Nanobody substitutions at the surface of an HMA domain-containing protein

The target is an HMA domain-containing protein from Methylocystaceae, possibly a single domain of it. The binding site centres on an exposed β-strand and takes in a neighbouring strand, adjoining loops and one side of a helix.

Target sequence: MIVLDVSGMTCDGCSKSVQSALSARDPDAVVVVNRVARRVSADTTLTAEEAIAAIEAAGYDAQLAVTG

Starting nanobody (VHH): QVQLVESGGGLVQAGGSLRLSCAASGFTLSDYETAWFRRAPGKEREFVAAIFARLGRTYYADSVKGRFTISRDHAKNTVSLQMNSLRPEDTAVYYCAAQKADPGDYIDIQGLDYWGQGTRVTVSA

Co-folded model of the target and the binder:
């Protein structure tokens, strides 16, 4: 499971755009989006770097979430 | 009209088990992504588990992974949450919520269309 901080998700369709970017690389990805917390969680075979790259290619800023 | 009704809450000792149920009326759960949330006293609502409509894939918060199991029963049009190895920290009102399914296995927390009224779970030490 990967947890990312994702900014720029300001529209109603932004969560679907993030999901579509991830599923293009891993069709079996399961994605949970919290637009208010700017958080995306994914159960995926992608590495964190691959997931970030996919989300950034879709037009959003992404980075690995800081765990406390 | 779509309604979700939770049941199965109660008082249980730490280490015990409970099974929550979420019954849907006015729609077929197989067309919806379904999730459980909980709210502990004085805290914000937090995600617990989800089951996705198309393939029945499941997703769990790290705090409950390995202890809770989400499942669905198409014949009864219900989604259930089996909670094992309960801890006092699991004490909360548990809510069932649903989002109309889109292509893909995803949930937008701000996009959940329907919420139940909640069922209280109390885990005593």
């Amino acid at each position: 499971m990967i947890v990312l901080d994702v900014s720029g998700m300001t529209c109603d369709g932004c969560s679907k755009s993030v999901q579509s970017a991830l599923s293009a690389r891993d069709p079996d990805a399961v994605v949970v989006v919290n637009r208010v917390a700017r958080r995306v969680s994914a159960d995926t075979t992608l590495t964190a770097e691959e997931a970030i790259a996919a989300i950034e290619a879709a037009g959003y800023d992404a980075q690995l979430a800081v765990t406390g | 009209q779509v309604q979700l009704v939770e049941s199965g809450g109660g008082l249980v000792q730490a280490g015990g088990s409970l099974r929550l149920s979420c019954a849907a009326s006015g729609f077929t759960l197989s067309d919806y992504e379904t999730a459980w949330f909980r709210r502990a006293p004085g805290k914000e609502r937090e995600f617990v588990a989800a089951i996705f409509a198309r393939l029945g894939r499941t997703y769990y918060a790290d705090s409950v992974k390995g202890r809770f199991t989400i499942s669905r029963d198409h014949a009864k049009n219900t989604v259930s949450l089996q909670m094992n190895s309960l801890r006092p920290e699991d004490t909360a009102v548990y809510y069932c919520a649903a989002q109309k399914a889109d292509p893909g296995d995803y949930i937008d927390i701000q996009g959940l269309d329907y919420w139940g009224q909640g069922t209280r779970v109390t885990v005593s030490a």

All structures and binding outcomes described here come from computation, not measurement. Residues are numbered sequentially along each chain, not by an antibody scheme.

In the starting model, the binder's CDR3 pairs backbone to backbone with target Val31 and Val33, while CDR2 lies against target Val30 and its neighbours. Each design is compared with the parent sequence, the best one at that point.

1. The first design combines F52V in CDR2 with Q110L in CDR3. Binder Phe52 rests on target Val30, while Gln110 hydrogen-bonds to target Asn34 and the Arg35 backbone and lies against Arg35 and Val36. Predicted affinity decreases sharply, and no reliable complex emerges. Leucine cannot make glutamine's side-chain hydrogen bonds and valine is much smaller than phenylalanine, so either substitution could be responsible.

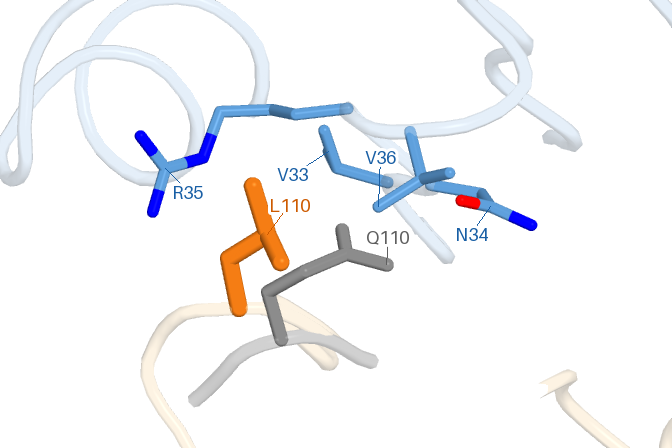
Q110L beside target Val33 to Val36, with the old side chain in gray, the new one in orange and target residues in blue. Dashes in these pictures mark polar contacts in a single prediction; the text counts only contacts that most of the models share.

2. I109W replaces a CDR3 isoleucine that touches target Val32, Val33 and Asn34 and shares a backbone hydrogen bond with Val33. Predicted affinity increases, and this design becomes the parent sequence. Trp109 keeps the backbone bond and the contacts with Val33 and Asn34, while binder Ile107 now meets target Val32 and binder Asp102 meets target Lys16. The broad indole ring may cover the strand more fully.

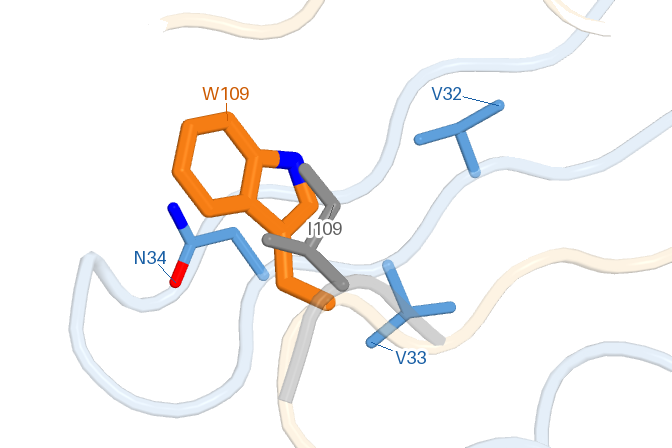
I109W with target Val32, Val33 and Asn34.

3. I107K and D108Y alter adjacent CDR3 residues. Ile107 pairs with the backbone of target Val31 and Val33 and touches Val32; Asp108 hydrogen-bonds to target Ser15 and forms a salt bridge with Arg35. The result is a large decrease in predicted affinity, with the binder's placement uncertain. A charge among valines and a lost salt bridge are both plausible causes.

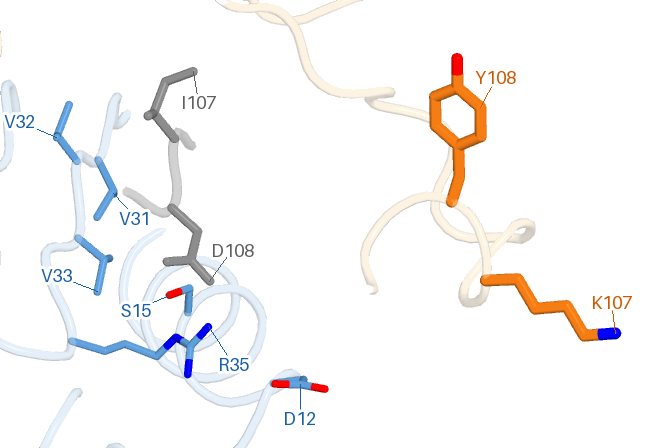
I107K and D108Y overlaid on the parent's pose, near target Ser15, Val32 and Arg35.

4. This design pairs T58K in CDR2 with D105N in CDR3. Thr58 has no persistent target contact, whereas Asp105 touches target Val30 and bonds to Val31 through the backbone. Predicted affinity is essentially unchanged, so the parent sequence stays. Lys58 also lacks a steady partner and Asn105 keeps both contacts, suggesting that they need no negative charge. Binder Arg57 loses a salt bridge to target Asp28, and binder Asp102 its packing against target Lys16.

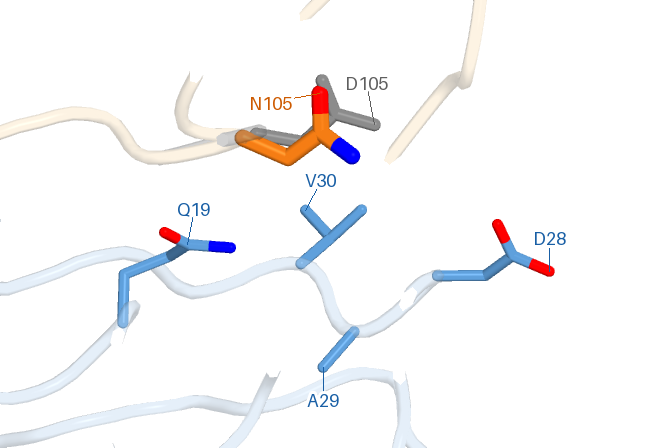
D105N with target Gln19, Asp28, Ala29 and Val30.

5. D108L removes the binder carboxylate that engages target Ser15 and Arg35. Predicted affinity decreases. Leu108 settles against target Asp12 and Val33, and binder Tyr106 gains a Val33 contact and a hydrogen bond to the target Lys16 backbone, although binder Asp102 no longer packs against that lysine. The new contacts apparently cannot repay the loss of aspartate's hydrogen bond and salt bridge.

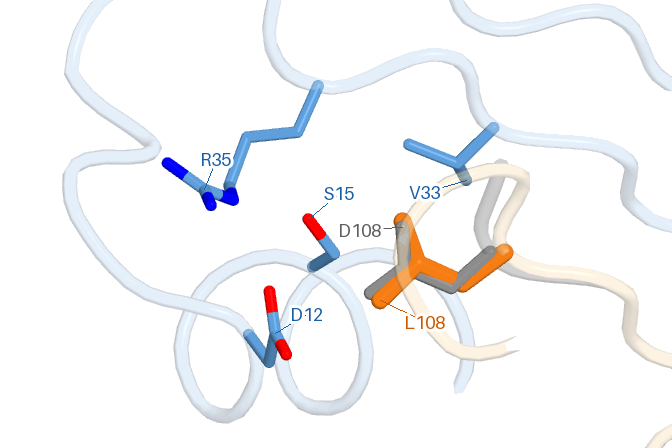
D108L among target Asp12, Ser15, Val33 and Arg35.

6. A101P changes a CDR3 alanine that makes no lasting contact with the target. A decrease in predicted affinity follows. Pro101 makes none either, so contacts do not explain the result; proline's restricted backbone may disfavor the bound shape of the loop.

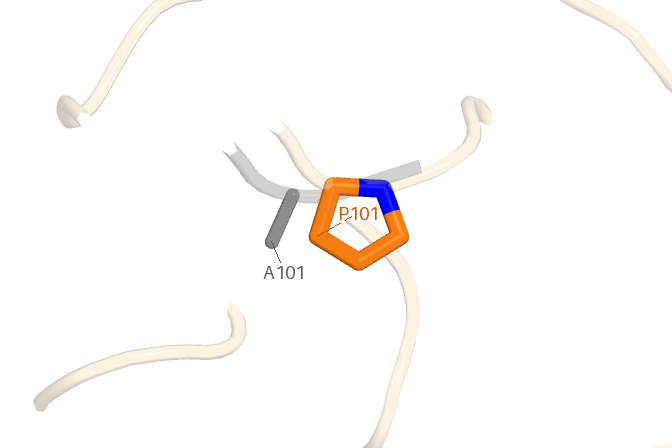
A101P, with no target residue near enough to be drawn.

7. R57H and Y59W both fall in CDR2. Arg57 touches target Val30 and holds Asp28 by a salt bridge and a hydrogen bond to its backbone. Tyr59 spans target Met1, Val30, Val32, Ser41 and Asp43. Predicted affinity decreases steeply, leaving no dependable binding mode. Histidine may lack arginine's reach and charge, or tryptophan may be too bulky, and these effects are not separated.

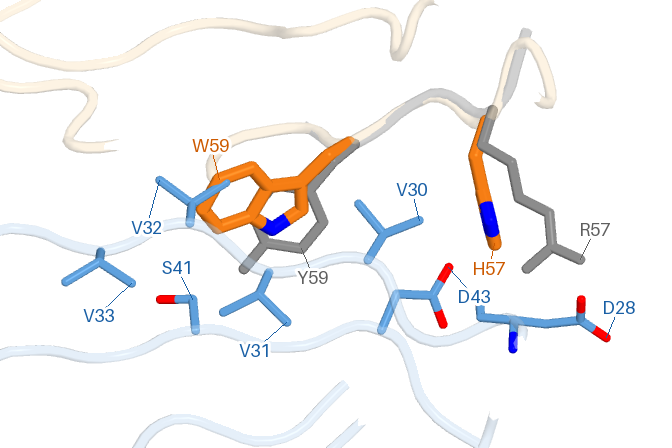
R57H and Y59W overlaid on the parent's pose, near target Asp28, Val30, Val32 and Asp43.

8. Q110D puts a shorter, acidic side chain in place of the binder glutamine that contacts target Asn34, Arg35 and Val36. On its own, it greatly decreases predicted affinity, and the complex cannot be modelled with confidence. Despite the positive charge of Arg35, this spot seems to need glutamine's length or its ability to donate hydrogen bonds.

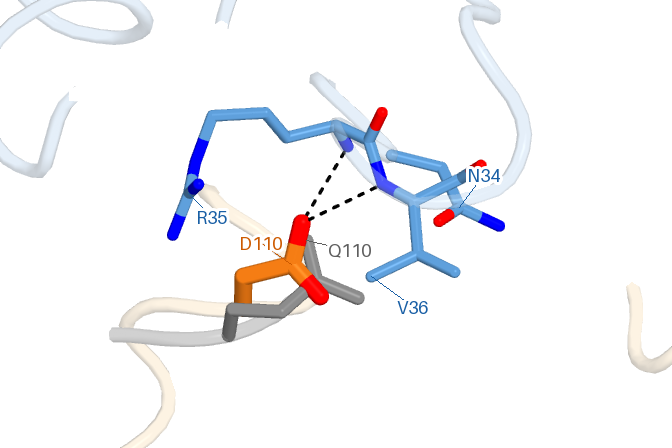
Q110D beside target Asn34, Arg35 and Val36.

9. D102E lengthens a CDR3 aspartate that lies against target Lys16 and forms a salt bridge with it. Predicted affinity holds steady, and the substitution is not kept. Glu102 preserves the salt bridge without the packing, so either acid appears to fit.

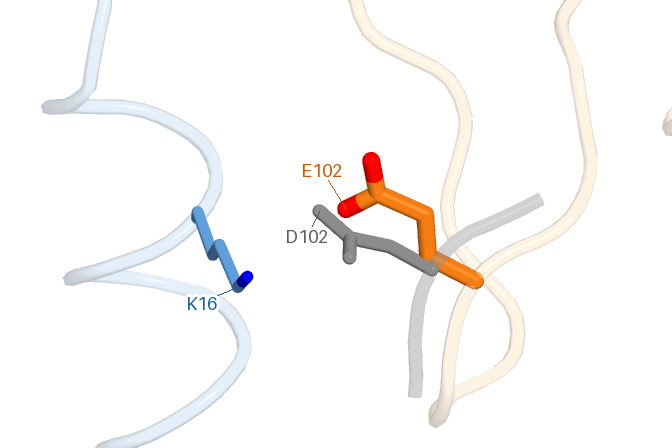
D102E with target Lys16.

10. F52Y adds a hydroxyl to the binder ring on target Val30, and W109S removes the indole lying over target Val33 and Asn34. Together they produce a large decrease in predicted affinity and no well-defined complex. Serine could still pair through its backbone but offers little packing surface. That is a likely cost, though the hydroxyl on Tyr52 may also contribute.

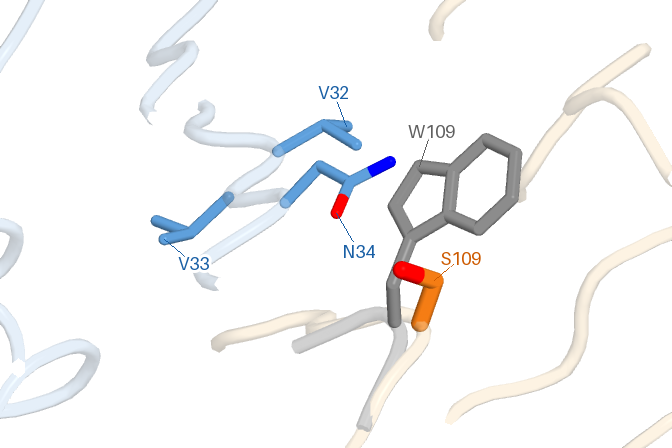
W109S overlaid on the parent's pose, with target Val32, Val33 and Asn34.

11. D102N neutralizes the binder aspartate paired with target Lys16. There is no appreciable change in predicted affinity, and the parent sequence is retained. Asn102 has no stable target contact, which suggests that this salt bridge is worth little, as is common for ion pairs exposed to water.

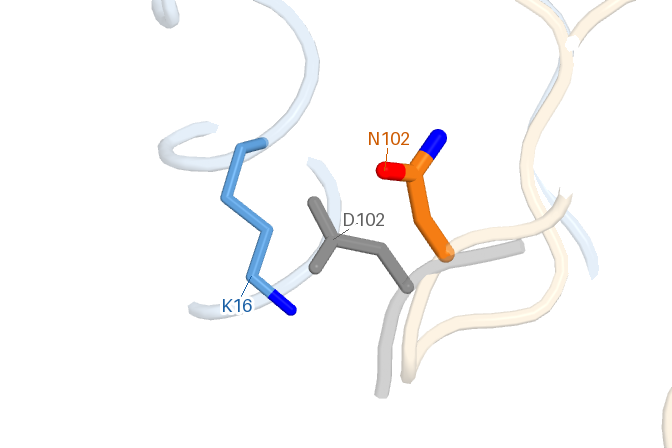
D102N with target Lys16.

12. F52S and T58S introduce two serines into CDR2, where Phe52 contacts target Val30 and Thr58 has no regular partner. Predicted affinity decreases greatly, and the binder finds no convincing position. Loss of the phenyl ring is the likelier cause, since position 58 accepts lysine in design 4, but neither serine is tested alone.

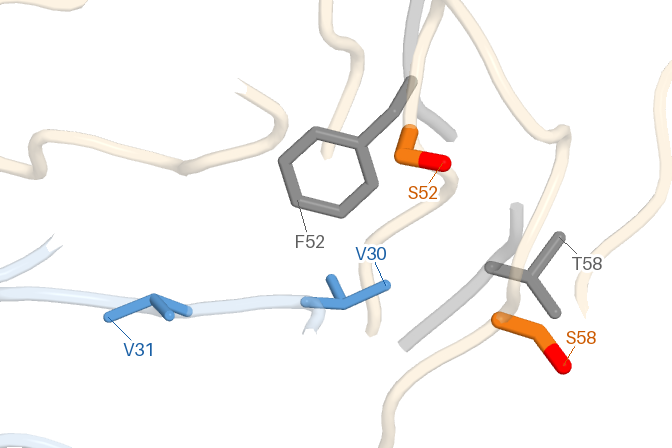
F52S and T58S near target Val30 and Val31.

13. Y59M exchanges the CDR2 tyrosine on target Met1, Val30, Val32, Ser41 and Asp43 for a flexible, nonpolar chain. An increase in predicted affinity makes this the new parent sequence. Met59 keeps those contacts and adds target Ala42, perhaps because it conforms to the sheet better than a rigid ring. Binder Arg57 also shifts its salt bridge from target Asp28 to Asp43, while binder Asp102 releases target Lys16.

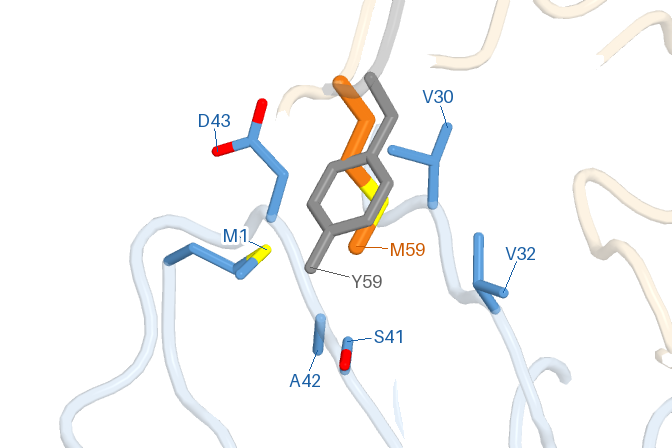
Y59M with target Met1, Val30, Val32 and Ser41 to Asp43.

14. G104F adds a large side chain to a CDR3 glycine that only grazes target Gln19. Predicted affinity stays about level, and glycine is retained. Phe104 reaches Lys16 and Ser20 of the target, but the added packing may be offset by the loss of glycine's backbone freedom.

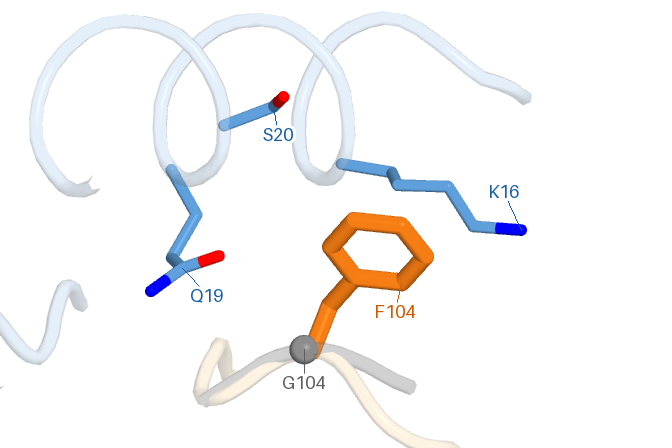
G104F beside target Lys16, Gln19 and Ser20.

15. F52L and L55Q change two CDR2 residues: Phe52, which sits on target Val30, and Leu55, which just brushes target Asp28. The pair decreases predicted affinity. Leu52 still reaches Val30, while Gln55 has no steady contact. Among other shifts, binder Arg57 swings back from target Asp43 to Asp28, and binder Arg54 loses a hydrogen bond to the target Pro27 backbone. Leucine may seat the loop less well than phenylalanine, although Gln55 could share responsibility.

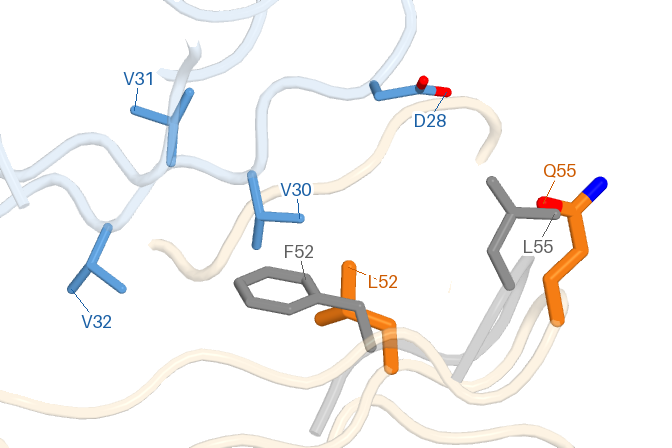
F52L and L55Q near target Asp28 and Val30 to Val32.

16. I107L and D108L place leucines where binder Ile107 follows target Val31 to Val33 and binder Asp108 engages target Ser15 and Arg35. Predicted affinity decreases sharply. Leu107 reproduces isoleucine's contacts, but Leu108 again trades its polar partners for target Asp12 and Val33, and the CDR2 arginines shift as in design 15. Design 5 points to the lost aspartate as one cause; the larger penalty here could reflect Leu107 or the different parent.

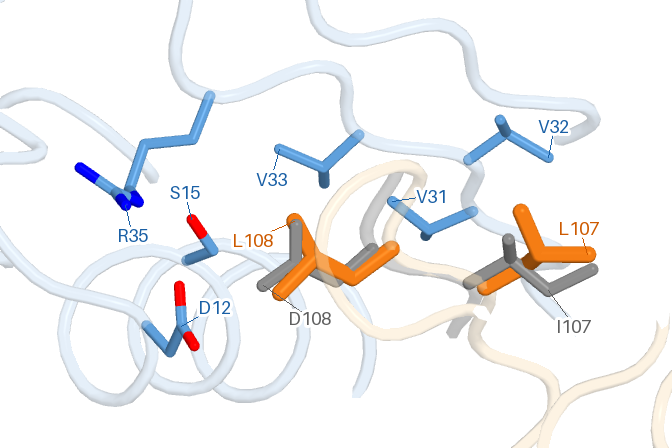
I107L and D108L with target Asp12, Ser15, Val31 to Val33 and Arg35.

17. D105Y is combined with I107L. In the parent sequence, Asp105 makes only its backbone bond to target Val31, while Ile107 bonds to target Val31 and Val33 and touches Val32. Predicted affinity increases, and both substitutions are carried forward. Tyr105 keeps the backbone bond and lays its ring against target Asp28 and Val30, and Leu107 preserves the earlier contacts. Binder Asp102 regains target Lys16 as binder Arg54 loses target Pro27. The added aromatic packing is a plausible source of the gain, but this design cannot apportion it.

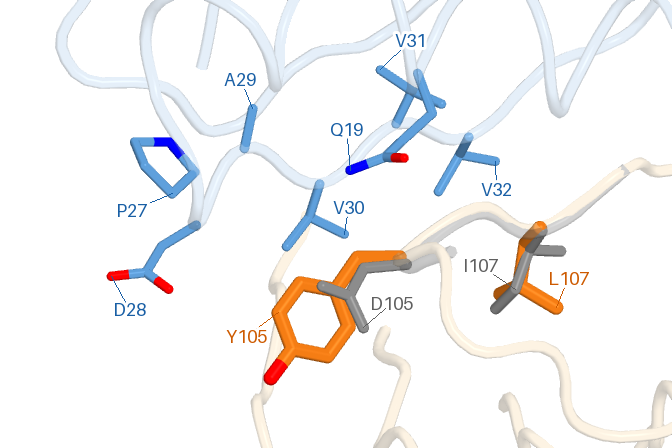
D105Y and I107L with target Gln19 and Pro27 to Val32.

18. R57Y replaces the CDR2 arginine that hydrogen-bonds to the target Asp28 backbone, touches Val30 and forms a salt bridge with Asp43. Here predicted affinity decreases. Tyr57 hydrogen-bonds to Asp28 and lies against it and Val30, but binder Tyr105 loses its Asp28 contact and binder Asp102 leaves target Lys16. A positive side chain probably suits a position within reach of two target aspartates better than a neutral ring does.

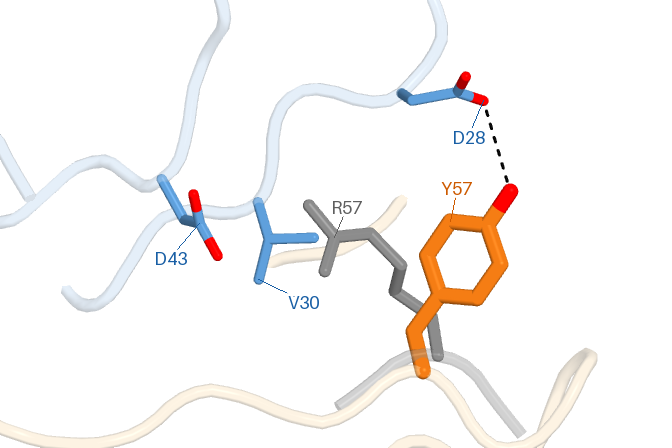
R57Y with target Asp28, Val30 and Asp43.

19. Y105N swaps the binder ring on target Asp28 and Val30 for a small amide. The decrease in predicted affinity is large. Asn105 keeps the Val30 contact and the backbone bond to target Val31 but loses Asp28, and binder Asp102 stops packing against target Lys16. Since asparagine appears about equivalent to aspartate in design 4, this single substitution supports a real contribution from the tyrosine side chain, at least alongside Leu107.

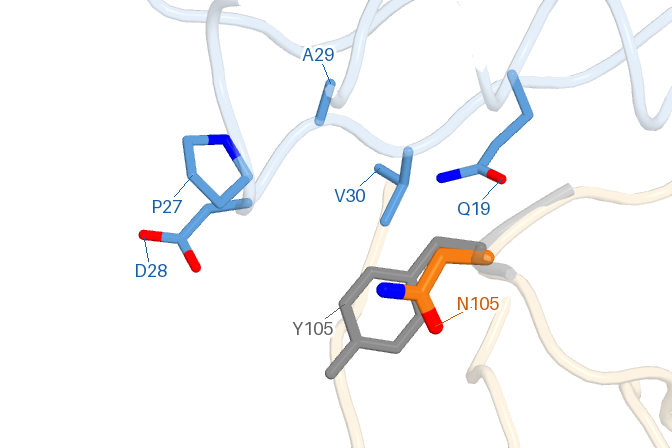
Y105N with target Gln19 and Pro27 to Val30.

Design 17 is the best overall. It carries Y59M, D105Y, I107L and W109 from the I109W substitution, its interface is modelled with confidence, and its predicted affinity is far above that of the starting nanobody.

Final sequence: QVQLVESGGGLVQAGGSLRLSCAASGFTLSDYETAWFRRAPGKEREFVAAIFARLGRTMYADSVKGRFTISRDHAKNTVSLQMNSLRPEDTAVYYCAAQKADPGYYLDWQGLDYWGQGTRVTVSA

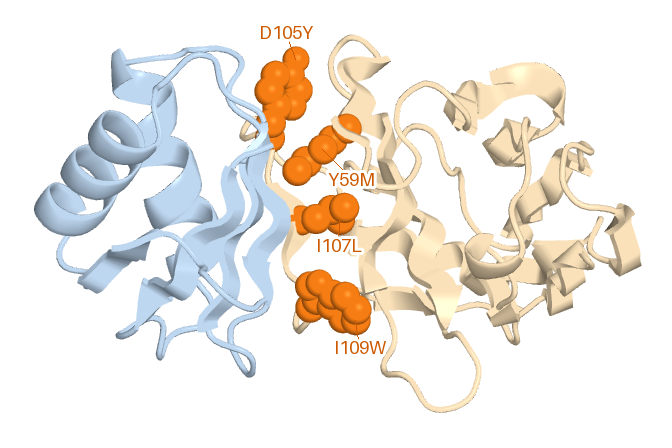
The final complex, with the target in pale blue, the binder in pale orange and side chains that differ from the start as orange spheres.

The predictions favor a binder whose CDR3 backbone pairs with target Val31 and Val33 through positions 105, 107 and 109, with substantial side chains covering the strand: tyrosine at 105, leucine or isoleucine at 107 and tryptophan at 109. Beside these, they favor specific polar residues, Asp108 for target Ser15 and Arg35, and Gln110 for target Asn34 and the Arg35 backbone. In CDR2, the preferred set is Phe52 on target Val30, a flexible Met59 across the sheet and a positive Arg57 near target Asp28 and Asp43, although Phe52 is only ever changed alongside another residue. Binder Tyr106 on the helix and framework Phe47 and Asp62, on target Val32 and Met1 respectively, also make contact but are untested.

The same predictions argue against removing the charge at binder position 57 or 108, shrinking the rings at 52, 105 or 109, and placing aspartate at 110 or proline at 101. The substitutions tried at 102 and 104 make little difference, so a contact gained or lost at the rim of this site need not change predicted affinity.